# Fitting a minibinder to the strands and helices of a PqqD family chaperone

An exposed beta strand poses two chemical problems at once. Its backbone needs hydrogen bond partners in the right geometry, while the side chains around it mix greasy surfaces that favor burial with polar groups that are costly to pull out of water. Our target, a lasso peptide biosynthesis PqqD family chaperone from Streptomyces, offers such strands next to a largely hydrophobic helical surface.

The target sequence: MRFALPPHVTNTETEHGAVLLNEKTGRYWQANDAGARVLRCLLDGGTAETAAAALRPGDPKAYERALRDVRAMIDGLRDAGLVIS

The starting design, a minibinder of 93 residues: SNIFDELSELIEEAYESGILDEKHAKMLSKQLEKIEKSGVDEKKVKKIFKELLELPEDEDDFYFEGYDPEVTEEGIIGFLKMMRFLRRQLRKR

Predicted structure:
């Protein structure tokens, strides 16, 4: 699955998170450091699995929790129309 | 002097510091104006924001949350969560 933001959605990455804004609707999102790192990985062509592994390297139990959270994030982004399938 | 002035200054500081780009700062300022014009109780807004600031940030938790810009109780809480985020980003500098 390839991940892309629509042209009217901007991503502003900060030192410890990210802010997304839909310039047409005024909807906005915020992410903490972990969420922002996942979003960057996906935008760079990663998968849910690679994002979760990068977030929690070397810990299978933390990886399983991270993978569930990443998949939930992706579902939310799909609902917002931010996923190209 | 009031909470709306304080939040407006917070948005401006976040923009000047590079945390927000111009488009994000303009949209948040417009949302703040809408909330102020709605006639919502300033003391209630200030209380909610203070309570949100007192909640600890859990750096081990994954967080990604979206909010609509409507002037409802839920939308105002989401806006204040964004303001909390901005204030915490400024403190970490």
């Amino acid at each position: 699955m390839r991940f892309a933001l629509p042209p009217h959605v901007t991503n502003t990455e900060t030192e410890h998170g990210a802010v997304l804004l839909n310039e047409k609707t005024g909807r906005y999102w915020q992410a903490n450091d972990a969420g922002a790192r996942v979003l960057r990985c996906l935008l760079d062509g990663g998968t849910a699995e690679t994002a979760a592994a990068a977030l929690r390297p070397g810990d299978p139990k933390a990886y399983e929790r991270a993978l569930r959270d990443v998949r939930a994030m992706i579902d939310g982004l799909r609902d917002a129309g931010l996923v190209i399938s | 002097s009031n909470i709306f002035d304080e939040l407006s200054e917070l948005i401006e500081e976040a923009y000047e510091s590079g945390i927000l780009d111009e488009k994000h700062a303009k949209m948040l300022s417009k949302q703040l104006e809408k909330i102020e014009k709605s006639g919502v109780d300033e003391k209630k807004v200030k209380k909610i924001f203070k309570e949100l600031l007192e909640l600890p940030e859990d750096e081990d938790d994954f967080y990604f949350e979206g909010y609509d810009p409507e002037v409802t109780e839920e939308g105002i809480i989401g806006f204040l969560k964004m303001m909390r985020f901005l204030r915490r980003q400024l403190r970490k500098r």

All structures and changes in binding here come from computation, not measurement. Each variant is built on the best design so far, called the reference, and compared with it.

At the start, binder residues 63 to 67 pair with the backbone of target Tyr28, Gln30 and Asn32, while binder Phe62 and Phe64 reach the target's helices. The binder's second and fourth helices lie across the strands, around target Val19, Leu21 and Tyr28.

## The paired strand and its surroundings

Tyr63 to Gly in the binder probably makes a much better binder, according to the prediction. The tyrosine, in the loop just before the binder's strand, rests against target Gln30, Ala31 and Asn32 and hydrogen bonds to Gln30. Glycine gives up those side chain contacts but keeps the backbone hydrogen bonds to Asn32.

Among other shifts, binder Met27 and Leu28 now meet target Tyr28, which loses its hydrogen bond to the backbone of binder Phe79. A plausible reading is that a small, flexible residue lets the rest of the binder settle more comfortably. This variant becomes the reference.

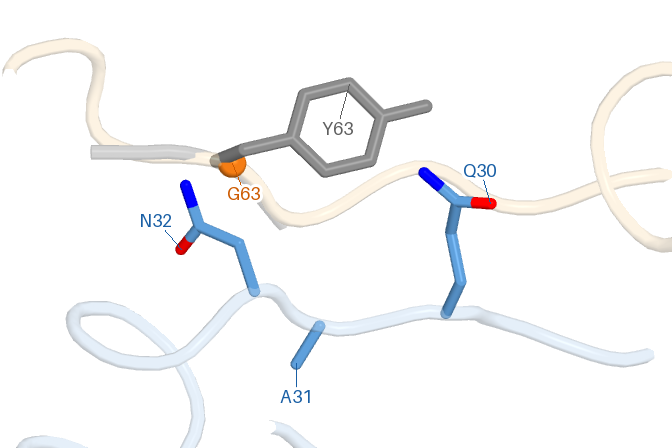
Binder Tyr63 to Gly, with the old side chain in gray, the new residue in orange, and target Gln30, Ala31 and Asn32 in blue. These views use one predicted model apiece and draw its polar contacts as dashes; some don't hold up in repeat predictions, and the text doesn't count them.

With Ile19 to Gln, Met27 to Leu and Phe64 to Val on the binder, predicted binding is about level with the reference. Gln19 stays against target Thr14 and adds a hydrogen bond to the backbone of target Glu15. Leu27 keeps target Tyr28 but trades Leu21 for Gly26. On the strand, Val64 still touches target Trp29, Ala31, Met73 and Leu77, though it no longer reaches Leu82. Gains and losses may cancel, or all may be small. None of these substitutions is kept.

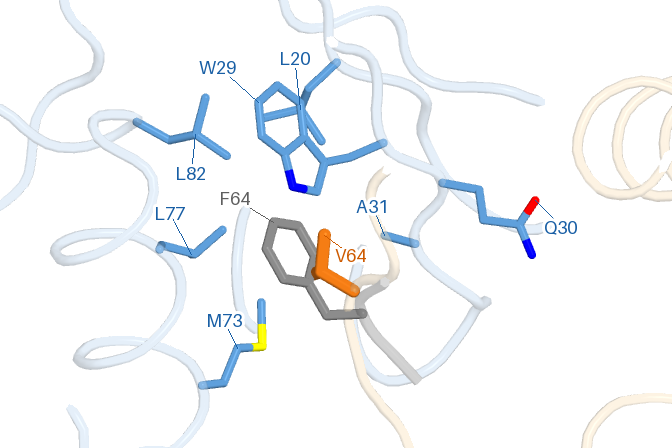
Binder Phe64 to Val among target Trp29, Ala31, Met73, Leu77 and Leu82.

Within the binder, changing Glu13 to Arg, Tyr67 to Ile and Gln89 to Phe sharply decreases the predicted affinity. In the reference, Glu13 has no lasting contact with the target. Tyr67 lies against target Tyr28 and Gln30 and hydrogen bonds to the latter, while Gln89 hydrogen bonds to target Thr14 and the backbone of His16.

The variant cannot be placed reliably on the target, so its contacts are unknown. Neither isoleucine nor phenylalanine can supply those side chain hydrogen bonds, which may contribute, but no single substitution can be blamed. The reference stands.

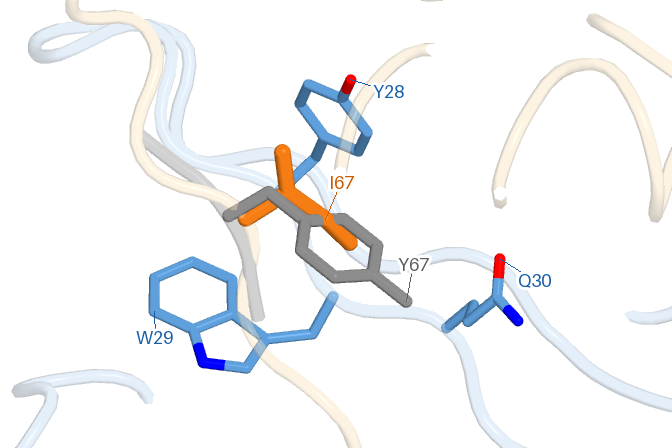
Binder Tyr67 to Ile beside target Tyr28, Trp29 and Gln30.

Predicted binding after Pro69 to Asn is reduced, tentatively. The proline sits in the loop following the binder's strand and touches target Gly26 and Arg27, whereas asparagine reaches only Gly26. Farther away, binder His24 loses its hydrogen bonds to target Thr10 and the Leu21 backbone, and binder Gln31 gains one to target Tyr28. Proline's ring offers both nonpolar surface and a restrained backbone, and either could be useful here. The substitution is set aside.

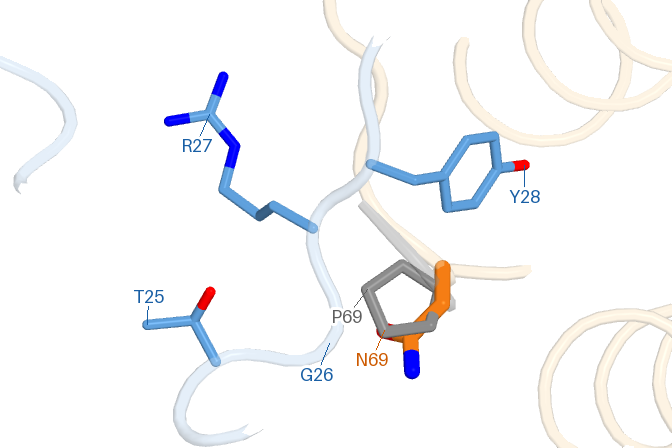
Binder Pro69 to Asn near target Thr25, Gly26, Arg27 and Tyr28.

## The second helix and the end of the strand

His24 to Asn on the binder leaves computed binding essentially flat against the reference. From the second helix, histidine covers target Val19, Leu20 and Leu21 and hydrogen bonds to Thr10 and the Leu21 backbone. Asparagine replaces all this with a hydrogen bond to target Thr12, which binder Asp21 now also engages. The new polar contacts may offset the lost packing. His24 stays in the reference.

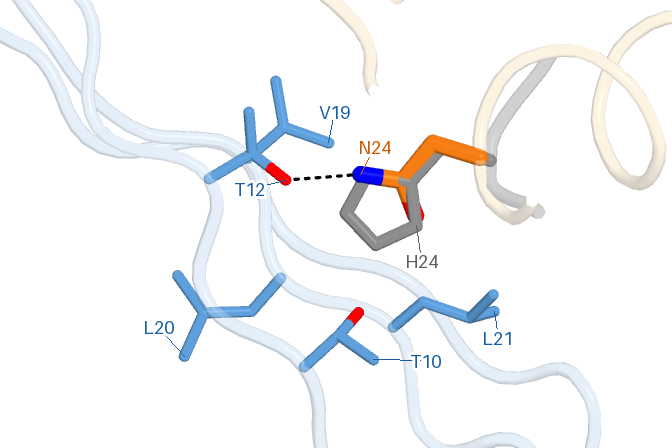
Binder His24 to Asn with target Thr10, Thr12, Val19, Leu20 and Leu21.

Binder Tyr67 to Trp is probably a neutral change, as modelled. Tryptophan preserves the backbone pairing with target Tyr28 and still lies against Tyr28 and Gln30, but drops the hydrogen bond to Gln30. Nearby, target Arg27 loses contact with binder Pro69 and gains a hydrogen bond to the backbone of binder Gly66. Another aromatic ring seems able to do the job without tyrosine's hydroxyl. The reference keeps Tyr67.

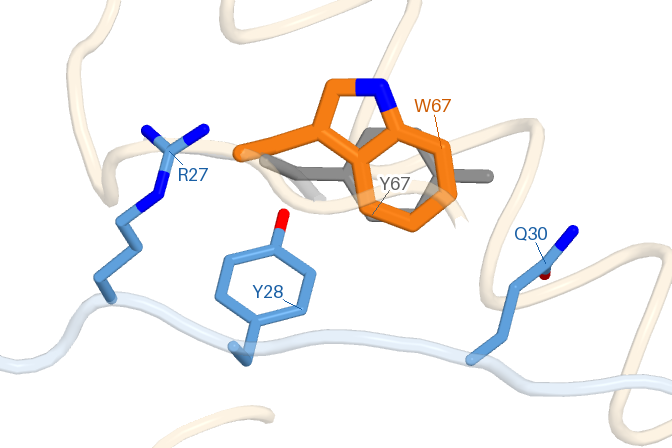
Binder Tyr67 to Trp beside target Arg27, Tyr28 and Gln30.

Within the binder, the Pro69 to Ala substitution greatly decreases the expected affinity. Like asparagine, alanine retains target Gly26 and loses Arg27, and this time nothing else changes. The contacts do not explain so large a penalty, especially as the Trp67 variant tolerates losing the same one. Loop conformation may matter, with helix-favoring alanine less suited to it than proline or asparagine, both common in turns. Alanine is not kept.

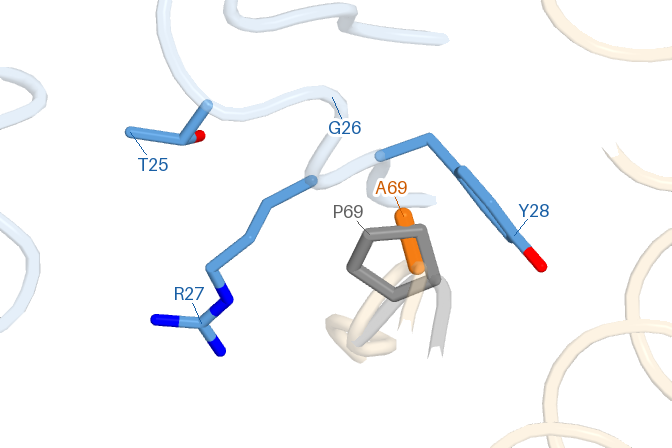
Binder Pro69 to Ala near target Thr25, Gly26, Arg27 and Tyr28.

## The face of the target's sheet

Binding after Met82 to Phe is improved, as a tentative prediction. This position on the binder's fourth helix faces the target's strands, where methionine touches Tyr28 and Gln30. Phenylalanine keeps both and extends to target Val19, suggesting that a broad, rigid ring covers this patch better than a flexible chain.

The second helix adjusts too. Binder His24 exchanges its hydrogen bonds for contact with target Tyr28, and binder Gln31 hydrogen bonds to that same tyrosine. Phe82 joins Gly63 in the new reference.

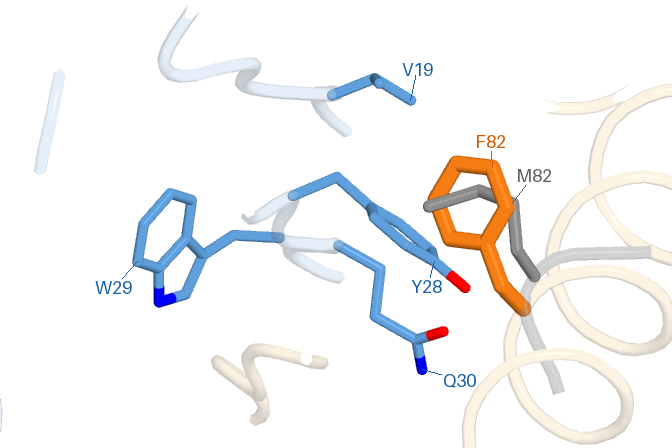
Binder Met82 to Phe with target Val19, Tyr28, Trp29 and Gln30.

Binder Asp21 to Glu is predicted to be a probably neutral substitution. In the loop before the second helix, aspartate only grazes target Thr10 and Thr12. The longer glutamate settles against Thr12, but binder His24 slips off target Tyr28, and binder Met27 off target Leu21 and Gly26. Contact appears to be redistributed with no net gain, and the reference is unchanged.

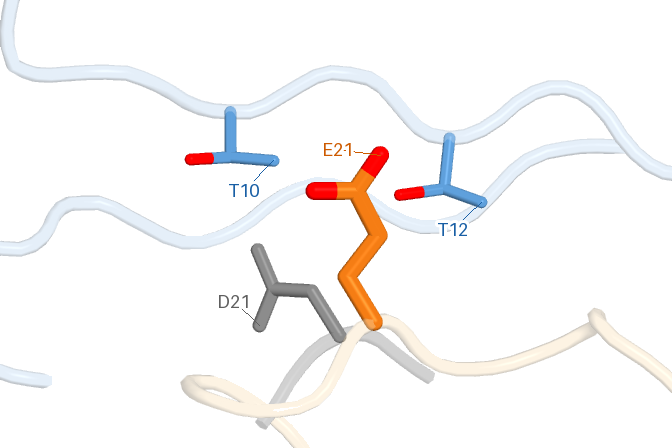
Binder Asp21 to Glu next to target Thr10 and Thr12.

Phe79 to Val on the binder brings modelled binding down from the reference. Either residue at this fourth-helix position makes only marginal contact with target Tyr28, so the interface contacts offer no explanation. Perhaps the large ring supports the binder's own packing, or the beta-branched valine suits the helix poorly. Phe79 is retained.

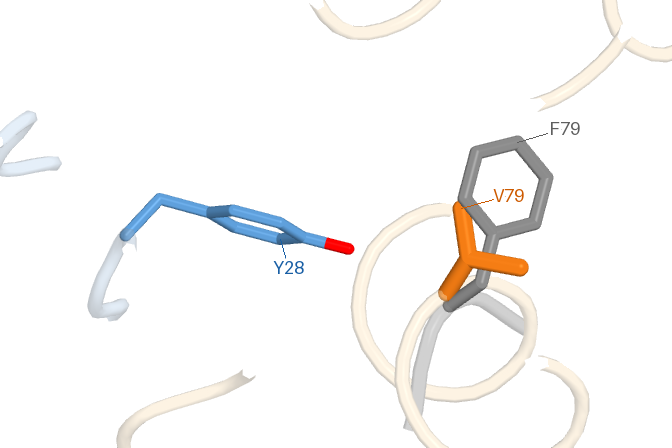
Binder Phe79 to Val near target Tyr28.

Within the binder, changing Leu20 to Met does not appreciably alter the predicted affinity. This loop leucine just brushes target Val19, and methionine is similarly peripheral, skimming Val19 and Thr12. Binder His24 loses contact with target Tyr28 at no evident cost. The two similarly sized hydrophobic residues seem interchangeable here, and leucine stays.

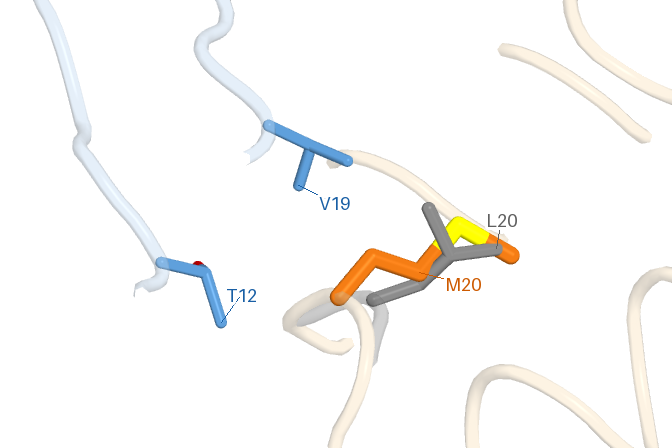
Binder Leu20 to Met near target Thr12 and Val19.

## The flanking loops and the second helix

Computed binding after binder Gly63 to Tyr is reduced, tentatively. This restores the starting residue, now in the presence of Phe82. Tyrosine keeps the backbone hydrogen bonds to target Asn32 and adds packing against Gln30 and Asn32, yet binder His24 loses target Tyr28 and binder Met27 loses target Gly26. Both directions of this swap suggest that extra contact at position 63 comes at the expense of fit elsewhere. Gly63 remains.

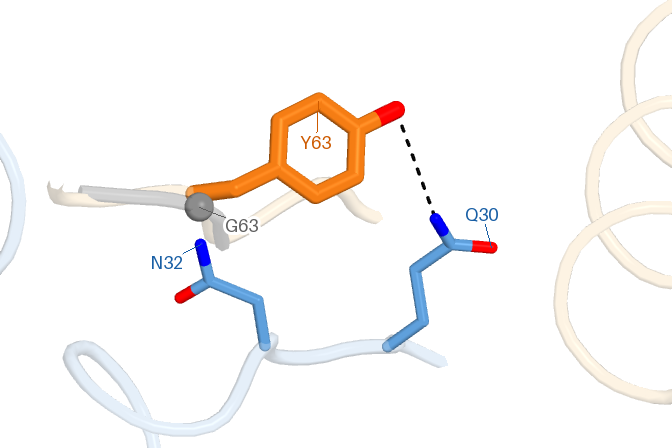
Binder Gly63 to Tyr beside target Gln30 and Asn32.

Together, Asp21 to Thr, His24 to Phe and Pro69 to Asn probably give a better binder, by prediction. Binder Thr21 only skims target Thr12. Where His24 touches target Leu21 and Tyr28, Phe24 also covers Val19 and Leu20, although binder Met27 withdraws from target Leu21 and Gly26. Asn69 again keeps target Gly26 and loses Arg27.

A nonpolar ring on a hydrophobic patch is an attractive explanation, but no variant isolates Phe24. Asn69 is unfavorable alone in an earlier background, so it may simply be carried along by the others. All three substitutions enter the reference.

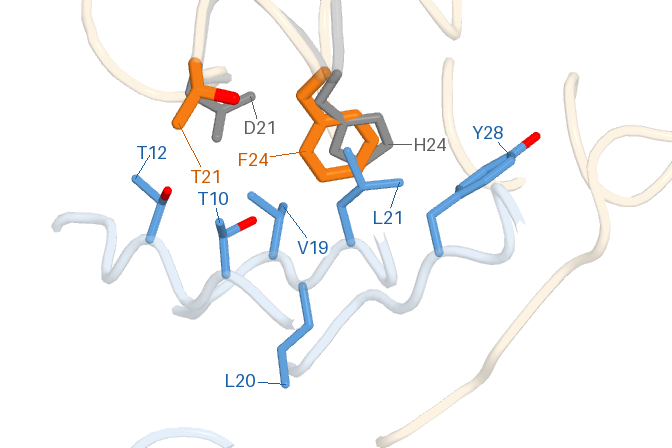
Binder His24 to Phe and Asp21 to Thr with target Thr12, Val19, Leu20, Leu21 and Tyr28.

With Phe24 to Glu, Gly63 to Ile and Tyr67 to Ile on the binder, predicted binding falls far below the reference. Glu24 hydrogen bonds to target Thr12 but gives up Leu20 and Tyr28, leaving a charged side chain beside hydrophobic Val19 and Leu21. Ile63 adds bulk against target Asn32, and Ile67 loses target Gln30, though both preserve their backbone pairing. Binder Gln31 also lets go of target Tyr28.

Any of the three could contribute. Both variants containing Ile67 fare very poorly, which casts suspicion on it without establishing a cause. The reference is retained.

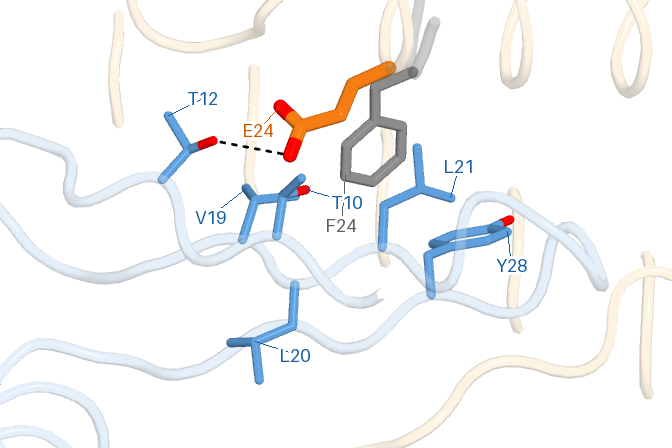
Binder Phe24 to Glu with target Thr12, Val19, Leu20, Leu21 and Tyr28.

## Across the sheet, from the fourth helix to the second

Modelled binding after Phe85 to Val is tentatively reduced. One helical turn from binder Phe82, the ring of Phe85 spans target Val19, Gln30 and Ala31, while valine reaches only Gln30. Hydrogen bonds also disappear, including those from binder Tyr67 to target Gln30 and from binder Gln89 to the target His16 backbone. A new salt bridge between binder Asp61 and target Arg56 apparently cannot compensate. Reach seems to matter as well as hydrophobicity, and Phe85 stays.

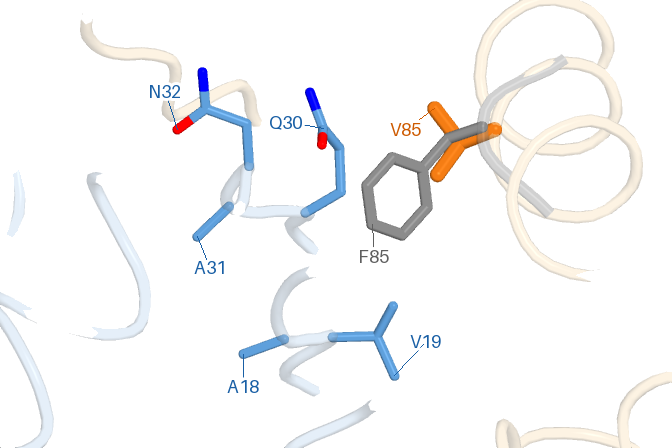
Binder Phe85 to Val among target Val19, Gln30 and Ala31.

Binder Met27 to Gln is probably neutral for predicted binding. Methionine, on the second helix, leans on target Tyr28. Glutamine instead lies against target Gly26 and hydrogen bonds to its backbone. This looks like an even trade of a nonpolar contact for a polar one, and the reference keeps methionine.

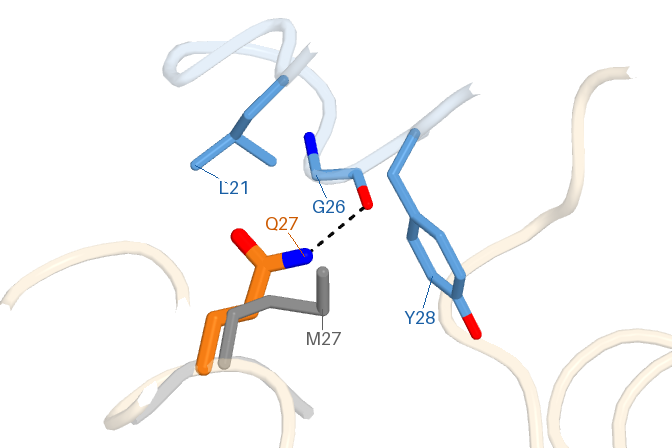
Binder Met27 to Gln near target Leu21, Gly26 and Tyr28.

Thr21 to Gln on the binder leaves expected binding about even with the reference. Threonine scarcely reaches target Thr12, while the longer glutamine forms a hydrogen bond to it. At the rim of an interface, such a bond may be worth little more than the bonds to water that it replaces. Thr21 is kept.

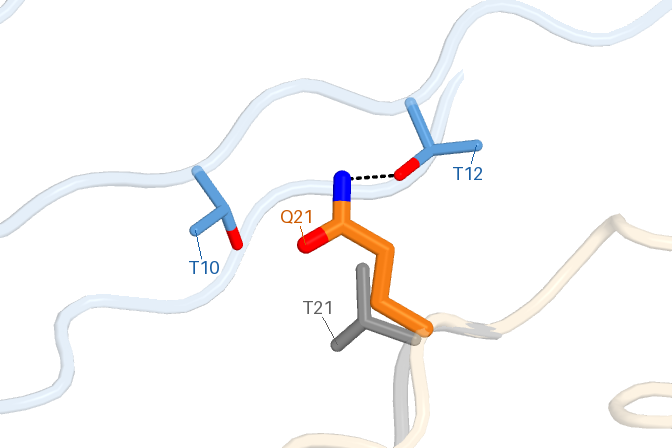
Binder Thr21 to Gln next to target Thr10 and Thr12.

## The whole interface

The best design overall carries Asp21 to Thr, His24 to Phe, Tyr63 to Gly, Pro69 to Asn and Met82 to Phe. It is predicted to bind far better than the starting design, and its interface is modelled with confidence.

Its sequence: SNIFDELSELIEEAYESGILTEKFAKMLSKQLEKIEKSGVDEKKVKKIFKELLELPEDEDDFGFEGYDNEVTEEGIIGFLKFMRFLRRQLRKR

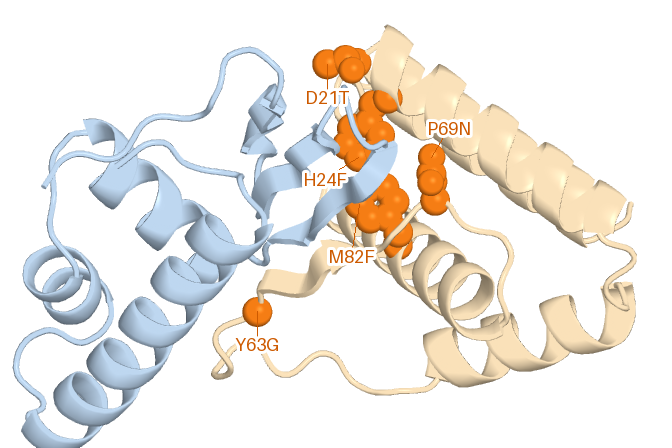
The whole final complex, with the target in pale blue, the binder in pale orange and the side chains that differ from the start as orange spheres.

The predictions favor a binder that pairs its backbone with target Tyr28, Gln30 and Asn32 and surrounds that pairing with aromatic rings. Binder Phe62 and Phe64 meet the target's helices, and glycine is clearly preferred to tyrosine between them. Binder position 67 accepts tyrosine or tryptophan. Over target Val19 and Gln30, phenylalanine is favored at binder positions 82 and 85, each supported by a single substitution. Binder Phe24 extends that cover, though its support comes only from combined changes.

Polar contacts complete the modelled interface, from binder Lys23, Gln31 and Gln89 to target Glu23, Tyr28 and Thr14 respectively, but added hydrogen bonds at binder positions 21 and 27 bring no predicted gain. The predictions argue against shrinking binder Phe79 or Phe85 to valine, and against replacing Pro69 on its own, especially with alanine. They also counsel caution with binder Glu24, Ile63 and Ile67, whose individual effects remain unresolved.